Biochemist: What is the target here, and what are we trying to put on it? These are the two chains, each numbered sequentially from its first residue.
Target, a CoA-binding protein from Bacteroidota (possibly one domain of it): MKTLVIGATTNKERYAYRAINSLIDKSHQVVAIGVKPGMALDVEIETEKIPFKSVDTVTLYVNPTIQKEYYDYVVSLKPRRVIFNPGTENPEFVQLLEQNGIDSEIACTLVLLATNQY
Starting binder, a 64-residue minibinder: KSAQELLDVFKEFLPMVEEETGGNKKLVWSYFKMVRDPAEKNPDDENLVEAFREFKELVKKKYQ

Structure prediction before any mutation:
């Protein structure tokens, strides 16, 4: 299933990079948006809001302030769910997602993947 | 994943939570359910249960 990582980075020490690595290891398709272009493993990091098709899950690695720029974009992708990793919790965005029939999950993506809960 | 591999993932989770909470004991424990819930849902997964038990003790030592 296709996952969009928002807040992707080439820095191997960052949790977004580790999430991309774990997603690929578990055979999920990954698309990525971040501040700087580059490669996270074999995934090209886009710097623009690409209208990706068939996104099942959006996982957030950006704070609520940055998330405001992504509200309409994420809703337009019509994912099944959006995951809010620690530090990204945003009740306003959760309410918007609910109003648009999109599930929200407050969780750690790395833990979900490692425990087969993804 | 082995118990050690799972524990390593849980150990990576802890600094993420600490950065967000500023190391506040009550807030760190509020995130603990993100690790506890998978273990409670899978009681027959011995590696997961062991990794969770070890991680819980690590957090207790640091925040009790």

Structural biologist: The target is a small protein annotated as CoA-binding, and the binder is a compact bundle of helices. Every structure and every binding outcome we discuss is computed, not measured, so whether any of these designs really binds is unknown.

Biochemist: What does the site on the target look like?

Structural biologist: It is mixed. One target helix offers Leu110, Val111, Ala114 and Thr115, which are mostly nonpolar. Another offers Tyr15 and the positively charged Arg18. Strand residues Phe84 and Ile106 sit near loops that carry Asn85, Pro86, Gly87, the acidic Glu89, Ala107 and Cys108, with Gln117 at one edge. The binder faces all this mainly with its first two helices and the loop between them. Each round starts from the best design so far, which we call the current lead.

Biochemist: The first round is on the binder's second helix. Quick sanity check on p.Tyr31Arg: gain, loss, or wash?

Structural biologist: Loss, by prediction, and a plain one, so the starting design stays the current lead. The binder's Tyr31 packs against the target's Pro86 and Glu89 and hydrogen-bonds to Glu89. The model can't place Arg31 with confidence. My inference is that the aromatic ring matters here, and that a positive charge near Glu89 doesn't replace it.

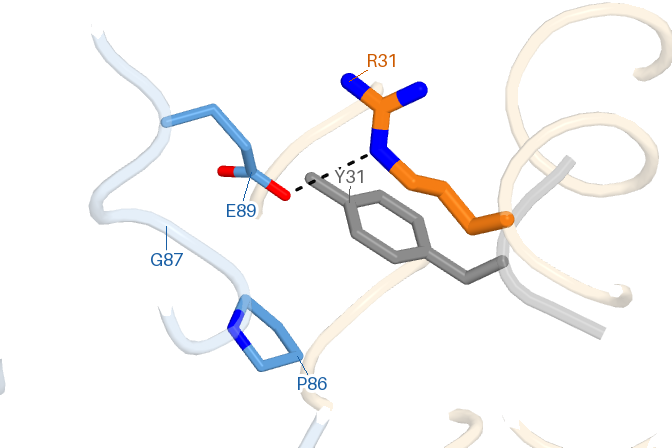
Close-up of p.Tyr31Arg on the binder, with the old side chain in gray, the new one in orange, and the target's Pro86, Gly87 and Glu89 in blue. Each close-up shows one of several predicted models, with close polar atoms joined by dashes; the text goes by what most predictions agree on, which may be fewer bonds.

Biochemist: Now the far end of that helix. True or false: p.Pro38Phe strengthens binding to the target.

Structural biologist: True; binding is predicted to improve, and this becomes the current lead. Pro38 packs on the target's Thr115 and Gln117. Phe38 keeps both and adds Val111, probably because a large aromatic side chain covers more nonpolar surface. The whole pose also shifts: the binder's Phe13 gains a backbone hydrogen bond to Tyr15 and packs on Arg18, and Leu27 reaches Pro86. In exchange, Phe10 leaves Thr115 and Met16 leaves Tyr15.

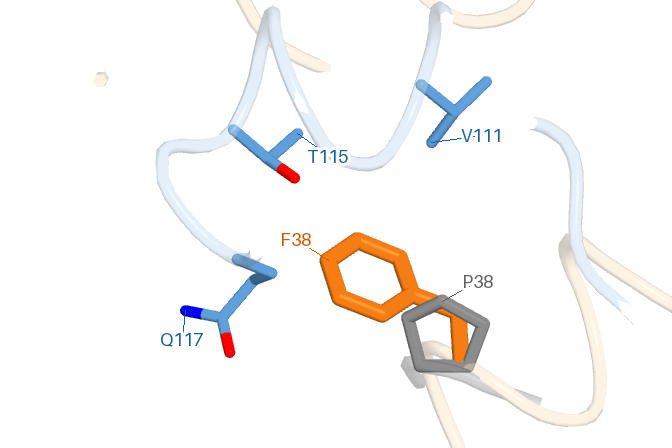
Close-up of p.Pro38Phe, the old binder laid onto the new pose, with the target's Val111, Thr115 and Gln117.

Biochemist: The next round has two replacements, one on each of the first two helices. What is the expected outcome of p.Glu12Asp with p.Phe38Ser, relative to the current lead?

Structural biologist: Likely impaired, and by a large margin, so the lead stands. Asp12 keeps the salt bridge that Glu12 makes with the target's Arg18. Ser38 hydrogen-bonds to Thr115 and Gln117, but the packing on Val111 is gone. Elsewhere, Val9 leaves Ala114, Phe13 loses its backbone hydrogen bond to Tyr15 and Met34 leaves Glu89, while Met16 and Val17 pick up contacts around Tyr15. A small polar serine probably covers the nonpolar surface poorly, but the pair doesn't tell us how the damage divides.

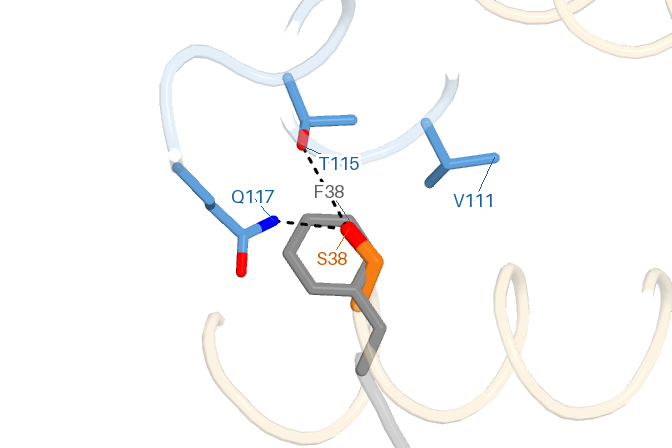
Close-up of p.Phe38Ser on the binder, with the target's Val111, Thr115 and Gln117.

Biochemist: Back to the first helix, again with two at once. Quick sanity check on p.Val9Pro with p.Phe13Arg: gain, loss, or wash?

Structural biologist: Loss, and a large one in the predictions; the lead is unchanged. In the lead, Val9 packs on the target's Ala114. Phe13 packs on Arg18, Leu110 and Val111, and its backbone hydrogen-bonds to Tyr15. Neither new residue is placed confidently. Proline tends to disturb a helix, and an arginine next to the target's Arg18 invites charge repulsion. Either could contribute, and this round can't separate them.

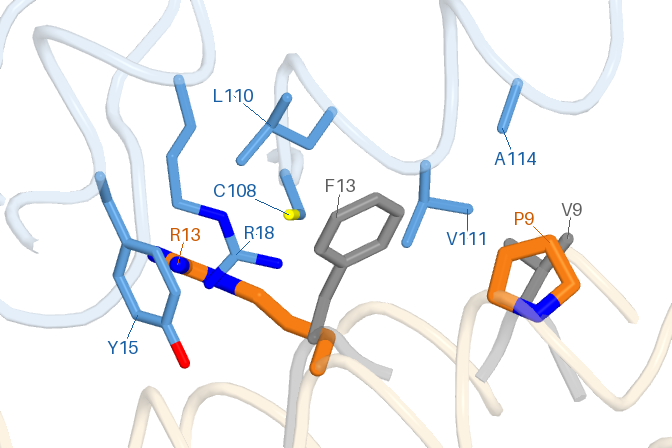
Close-up of p.Val9Pro and p.Phe13Arg, the variant laid onto the earlier design's pose, with the target's Tyr15, Arg18, Cys108, Leu110, Val111 and Ala114.

Biochemist: Position 38 comes up again, this time alongside the loop after the first helix. True or false: p.Pro15Val with p.Phe38Arg strengthens binding to the target.

Structural biologist: False; binding is predicted to get much weaker, and the lead stays. Val15 grazes the target's Tyr15 just as Pro15 does. Arg38 forms a salt bridge with Glu105, packs on Leu112 and Gln117, and makes a backbone hydrogen bond to Gln117, but it gives up Val111 and Thr115. The pose shifts too, and Phe13 loses both its backbone hydrogen bond to Tyr15 and its packing on Arg18. One reading is that the new charge pair doesn't repay the lost aromatic packing, though Val15 may share the blame.

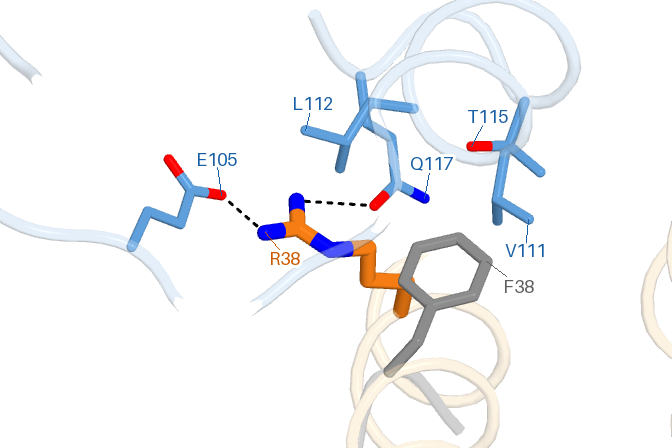
Close-up of p.Phe38Arg on the binder, with the target's Glu105, Val111, Leu112, Thr115 and Gln117.

Biochemist: Here is a subtler one, near the start of the first helix: p.Leu6Ile. What is the expected outcome relative to the current lead?

Structural biologist: Likely impaired, plainly but not drastically, so it isn't carried forward. Leu6 has only a slight contact with the target's Thr115, and Ile6 has an equally slight one with Ala114. The larger changes are elsewhere. As the pose shifts, Phe10 trades Val111 for Thr115, and Phe13 gains Cys108 but loses Arg18 and its backbone hydrogen bond to Tyr15. The contacts at position 6 don't explain the result; the shift may.

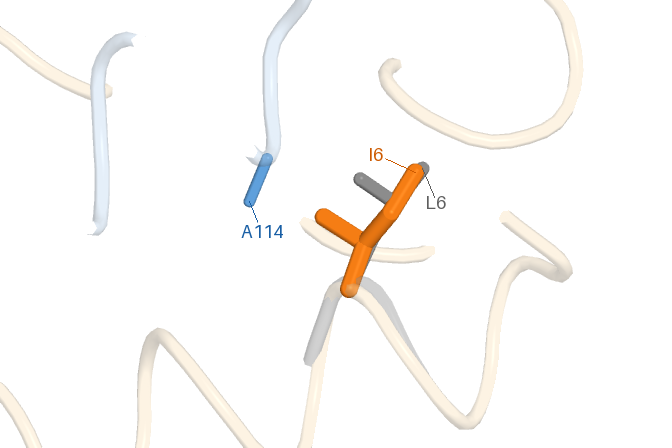
Close-up of p.Leu6Ile, the old binder laid onto the new pose, with the target's Ala114.

Biochemist: On to the middle of the second helix. Quick sanity check on p.Met34Ile: gain, loss, or wash?

Structural biologist: Gain, as predicted, and it becomes the current lead, with Phe38 retained. Met34 packs on the target's Asn85, Pro86, Glu89, Ile106 and Ala107. Ile34 touches fewer residues: Pro86, Ile106 and Ala107. Those three are all nonpolar, so a compact nonpolar side chain may simply suit that patch better than a longer one that also lies against polar neighbors. More contacts don't always mean a better prediction.

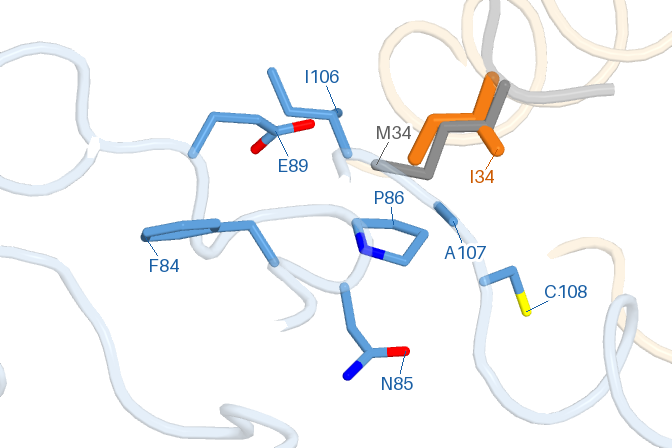
Close-up of p.Met34Ile on the binder, with the target's Phe84, Asn85, Pro86, Glu89, Ile106, Ala107 and Cys108.

Biochemist: Position 15 in the loop again, now by itself. True or false: p.Pro15Glu strengthens binding to the target.

Structural biologist: False; the prediction is much weaker binding, and the lead stays. Both Pro15 and Glu15 only brush the target's Tyr15, so the direct contact explains nothing. The pose does shift: Phe10 leaves Val111, and Phe13 loses Arg18 and its backbone hydrogen bond to Tyr15. New packing by Lys1 on Ala114, Phe13 on Cys108 and Met16 on Pro86 doesn't make up for it. Proline is stiff, so losing it may loosen the loop, but that is a guess.

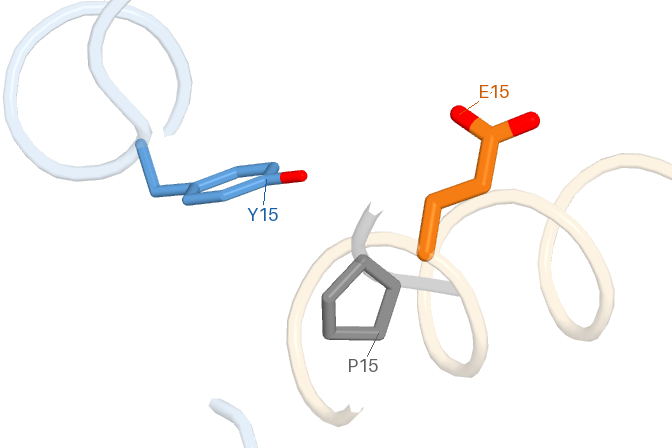
Close-up of p.Pro15Glu on the binder, with the target's Tyr15.

Biochemist: Another pair: p.Leu14Val, next to that proline, and p.Leu27Asp, on the second helix. What outcome is expected relative to the current lead?

Structural biologist: Likely impaired, again heavily, so neither is kept. Leu14 has a marginal contact with the target's Tyr15, and Val14 has no lasting one. Leu27 packs on Pro86, while Asp27 only skims Pro86 and Gly87. Val9 also leaves Val111, Phe13 leaves Arg18 and Ser30 leaves Pro86, despite a new hydrogen bond from Glu20 to the backbone of Tyr15. A charged aspartate is probably a poor stand-in for leucine against proline, but the two effects aren't separated.

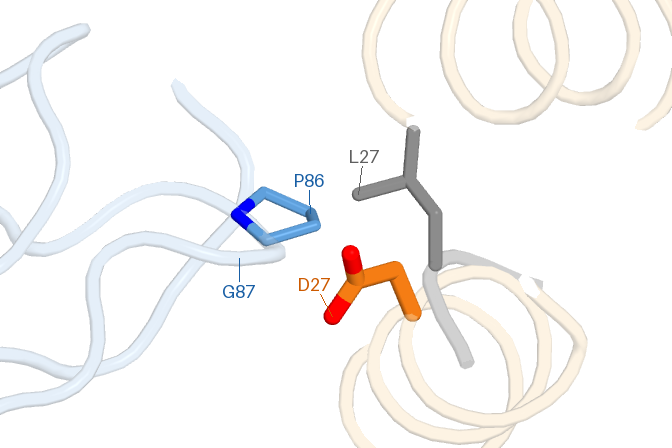
Close-up of p.Leu27Asp on the binder, with the target's Pro86 and Gly87.

Biochemist: Now the very first residue of the binder. Quick sanity check on p.Lys1Gln: gain, loss, or wash?

Structural biologist: Loss, predicted to be large, and the lead is unchanged. That is surprising locally: Lys1 sits loosely by the target's Ala114 and Thr115, whereas the Gln1 side chain hydrogen-bonds to the backbone of Ala114. Elsewhere, Val9 no longer packs on Val111, and Ser30 loses its hydrogen bond to the backbone of Gly87. Those losses may outweigh the gain, but the contacts don't clearly account for so large a drop.

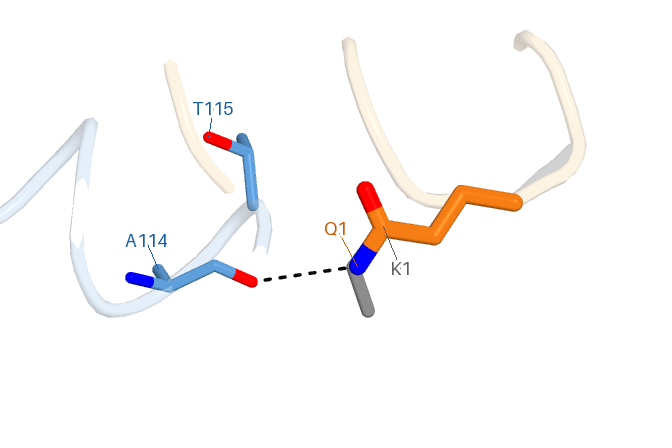
Close-up of p.Lys1Gln on the binder, with the target's Ala114 and Thr115.

Biochemist: Position 12 on the first helix gets a round of its own. True or false: p.Glu12Ile strengthens binding to the target.

Structural biologist: False; binding is predicted to be much weaker, so Glu12 stays in the lead. In this lead Glu12 only lightly touches the target's Arg18, and Ile12 has no confident placement. The likeliest reason is charge: a negative side chain suits the neighborhood of a positive arginine, and isoleucine has none to offer.

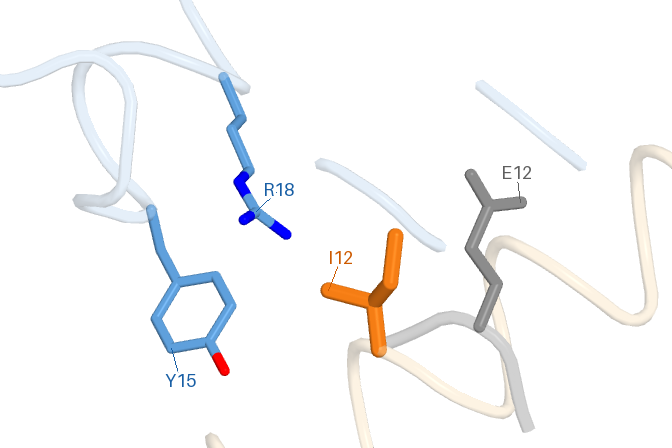
Close-up of p.Glu12Ile on the binder, with the target's Tyr15 and Arg18.

Biochemist: Position 38 alone this time, with p.Phe38Ala. What is the expected outcome relative to the current lead?

Structural biologist: Likely impaired, by a wide margin; Phe38 stays. Ala38 still packs on the target's Thr115 and Gln117 but not on Val111. The pose shifts, Val9 leaves both Val111 and Ala114, and Phe10 swaps Val111 for Thr115. Since this is a single replacement, the loss does belong to position 38, and alanine is probably just too small to fill the space.

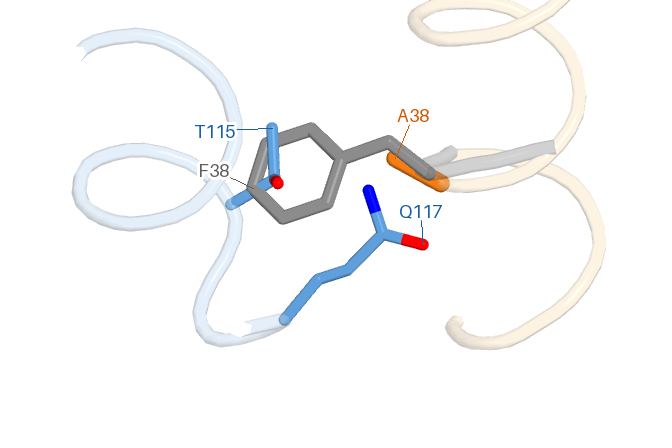
Close-up of p.Phe38Ala, the old binder laid onto the new pose, with the target's Thr115 and Gln117.

Biochemist: Two more nonpolar positions, one on each helix. Quick sanity check on p.Phe10Ser with p.Leu27Met: gain, loss, or wash?

Structural biologist: Loss, and a large one by prediction; the lead holds. Phe10 packs on the target's Val111 and Leu27 on Pro86, and neither replacement is placed confidently. Serine gives up a big nonpolar surface, while methionine at least stays nonpolar. Even so, the round doesn't show how much each one costs.

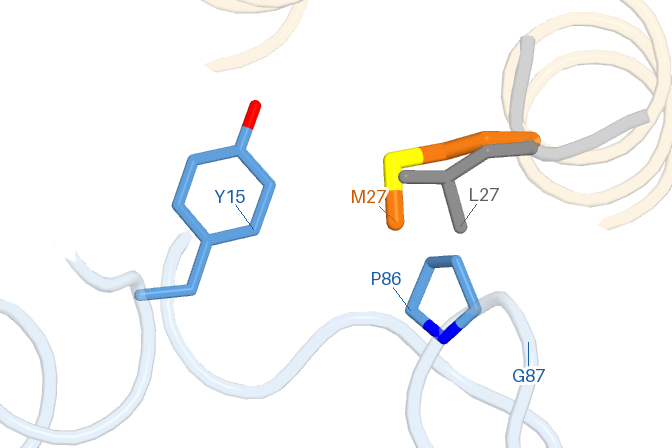
Close-up of p.Leu27Met, the variant laid onto the earlier design's pose, with the target's Tyr15, Pro86 and Gly87.

Biochemist: Back to position 34, where the lead now has isoleucine. True or false: p.Ile34Arg strengthens binding to the target.

Structural biologist: False; the predicted binding is much weaker, and Ile34 stays. It packs on the target's Pro86, Ile106 and Ala107, and the model finds no reliable position for Arg34. A long, charged side chain is presumably a bad match for that nonpolar patch.

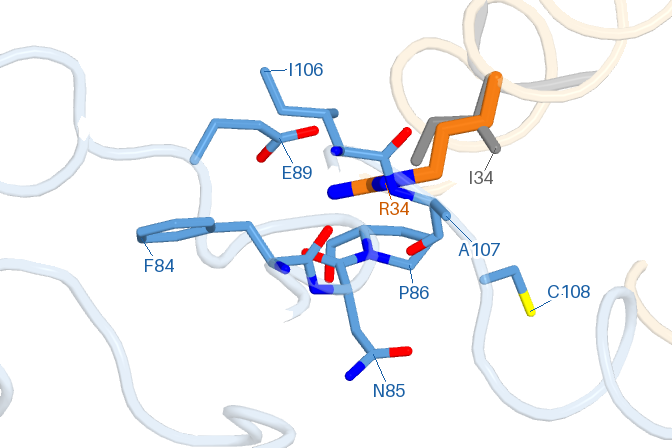
Close-up of p.Ile34Arg, the variant laid onto the earlier design's pose, with the target's Phe84, Asn85, Pro86, Glu89, Ile106, Ala107 and Cys108.

Biochemist: The loop glutamate returns with a partner on the second helix: p.Pro15Glu with p.Ser30Asp. What outcome is expected relative to the current lead?

Structural biologist: Likely impaired, and severely, so the lead stands. Ser30 packs on the target's Pro86 and hydrogen-bonds to the backbone of Gly87 and to Glu89. Asp30 keeps no lasting contact, plausibly because its negative charge is unwelcome near Glu89. Glu15 still just brushes Tyr15, and Phe13 again loses Arg18 and its backbone hydrogen bond to Tyr15. Since p.Pro15Glu alone is already predicted to be very costly, what Asp30 adds remains unclear.

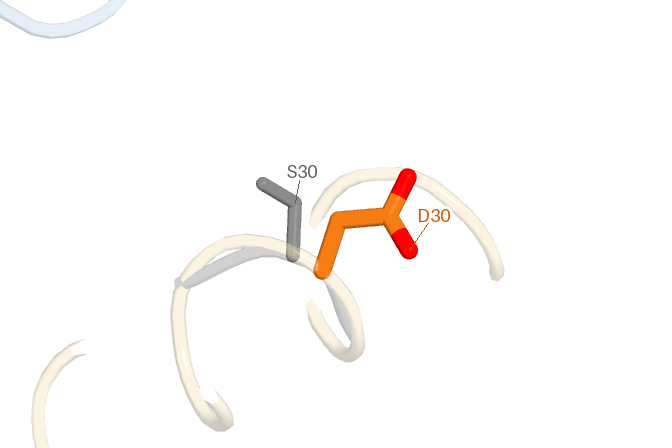
Close-up of p.Ser30Asp, the old binder laid onto the new pose, with no target residue close enough to be drawn.

Biochemist: Gln1 comes back too, now with a change further along the second helix. Quick sanity check on p.Lys1Gln with p.Lys41Arg: gain, loss, or wash?

Structural biologist: Gain, according to the predictions, and the pair becomes the current lead. Gln1 makes the same side-chain hydrogen bond to the backbone of the target's Ala114. Position 41 has no lasting contact with the target as lysine or as arginine. Yet p.Lys1Gln alone, on the same parent, is predicted to be far worse. So the benefit depends on the combination, and the contacts don't say why. Arg41 is never tested alone.

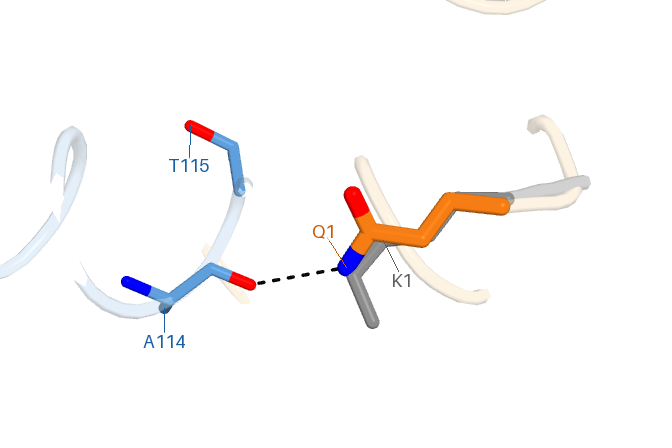
Close-up of p.Lys1Gln on the binder, with the target's Ala114 and Thr115.

Biochemist: Does position 38 behave the same way in this new background? True or false: p.Phe38Ala strengthens binding to the target.

Structural biologist: False; binding is again predicted to be much weaker, and Phe38 stays. Ala38 keeps only a backbone hydrogen bond to the target's Gln117, losing the packing on Val111, Thr115 and Gln117. Gln1 loses its hydrogen bond to Ala114, and both Val9 and Phe10 leave Val111. Glu12 does form a salt bridge with Arg18, but that isn't enough. Lost side-chain bulk is again the simplest explanation.

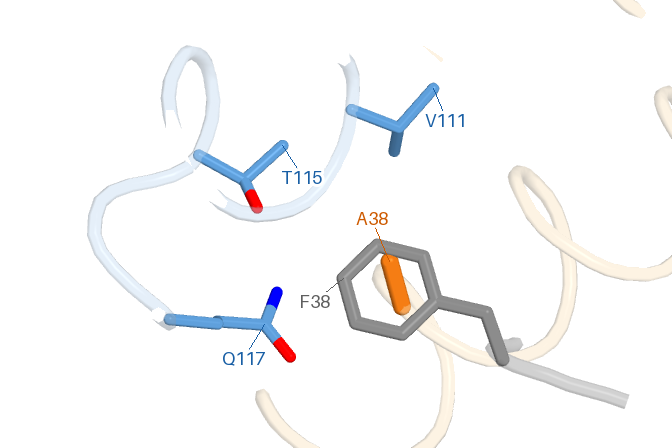
Close-up of p.Phe38Ala on the binder, with the target's Val111, Thr115 and Gln117.

Biochemist: And position 12 in this background, paired with a third-helix residue: p.Glu12Ile with p.Val49Gln. What outcome is expected relative to the current lead?

Structural biologist: Likely impaired, by a large margin, so the lead is kept. Ile12 has no steady contact with the target, and position 49 has none before or after. Phe13 leaves Arg18, and both Leu27 and Ser30 leave Pro86, while Glu20 gains a salt bridge with the target's Arg14. The result fits the earlier loss with Ile12 alone, where the acid near Arg18 disappears, but any contribution from Gln49 is unknown.

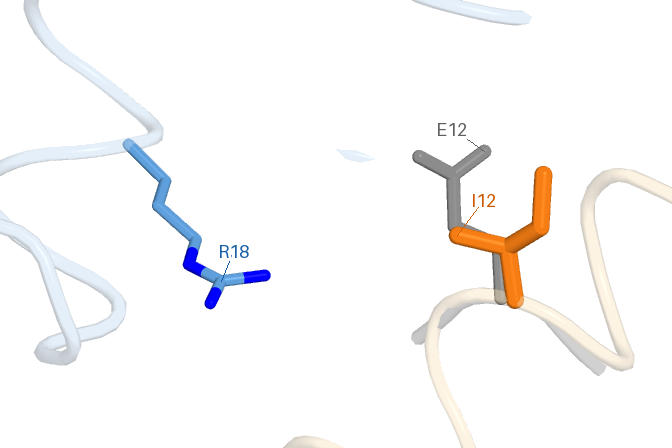
Close-up of p.Glu12Ile on the binder, with the target's Arg18.

Biochemist: So which design comes out on top?

Structural biologist: The one that carries Phe38, Ile34, Gln1 and Arg41. It is predicted to bind far better than the starting design, and its modelled interface is confident.
Final binder: QSAQELLDVFKEFLPMVEEETGGNKKLVWSYFKIVRDFAERNPDDENLVEAFREFKELVKKKYQ

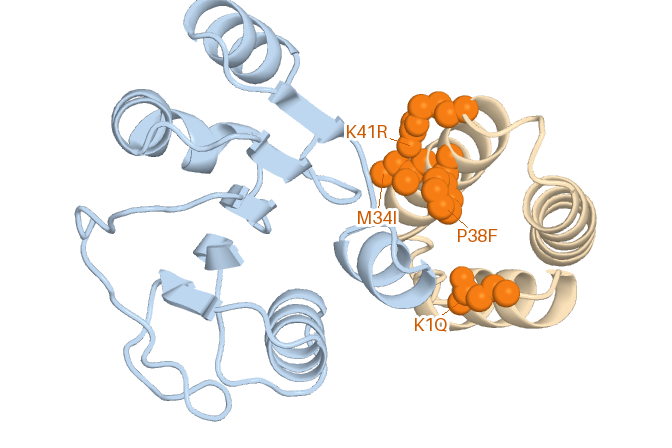
The whole final complex, with the target in pale blue, the binder in pale orange, and the side chains that differ from the start as orange spheres.

Biochemist: What, then, does this target want from a binder?

Structural biologist: The predictions favor nonpolar bulk in the right places. Position 38 wants a large aromatic over Val111, Thr115 and Gln117: phenylalanine is preferred to proline, alanine fails twice on its own, and serine and arginine fail in pairs. Position 34 wants a compact nonpolar side chain against Pro86, Ile106 and Ala107; isoleucine is favored over methionine, and arginine is to be avoided.

Biochemist: And the rest of the interface?

Structural biologist: Keep Tyr31, since arginine is predicted to be worse there. Keep Glu12 near Arg18, because isoleucine does badly; aspartate preserves the salt bridge but appears only in a losing pair. Keep Pro15, since glutamate alone is costly even though the residue hardly touches the target. Leu6 is also best left alone. Val9, Phe10, Phe13, Leu27 and Ser30 all contact the target in the final model, and the changes tried there do badly, but only in pairs, so their individual weight is uncertain. Treat Gln1 and Arg41 as a unit, because Gln1 alone is predicted to hurt. Above all, avoid putting charge or small polar groups where the target offers a nonpolar surface, and don't assume that a new hydrogen bond or salt bridge will pay for lost packing.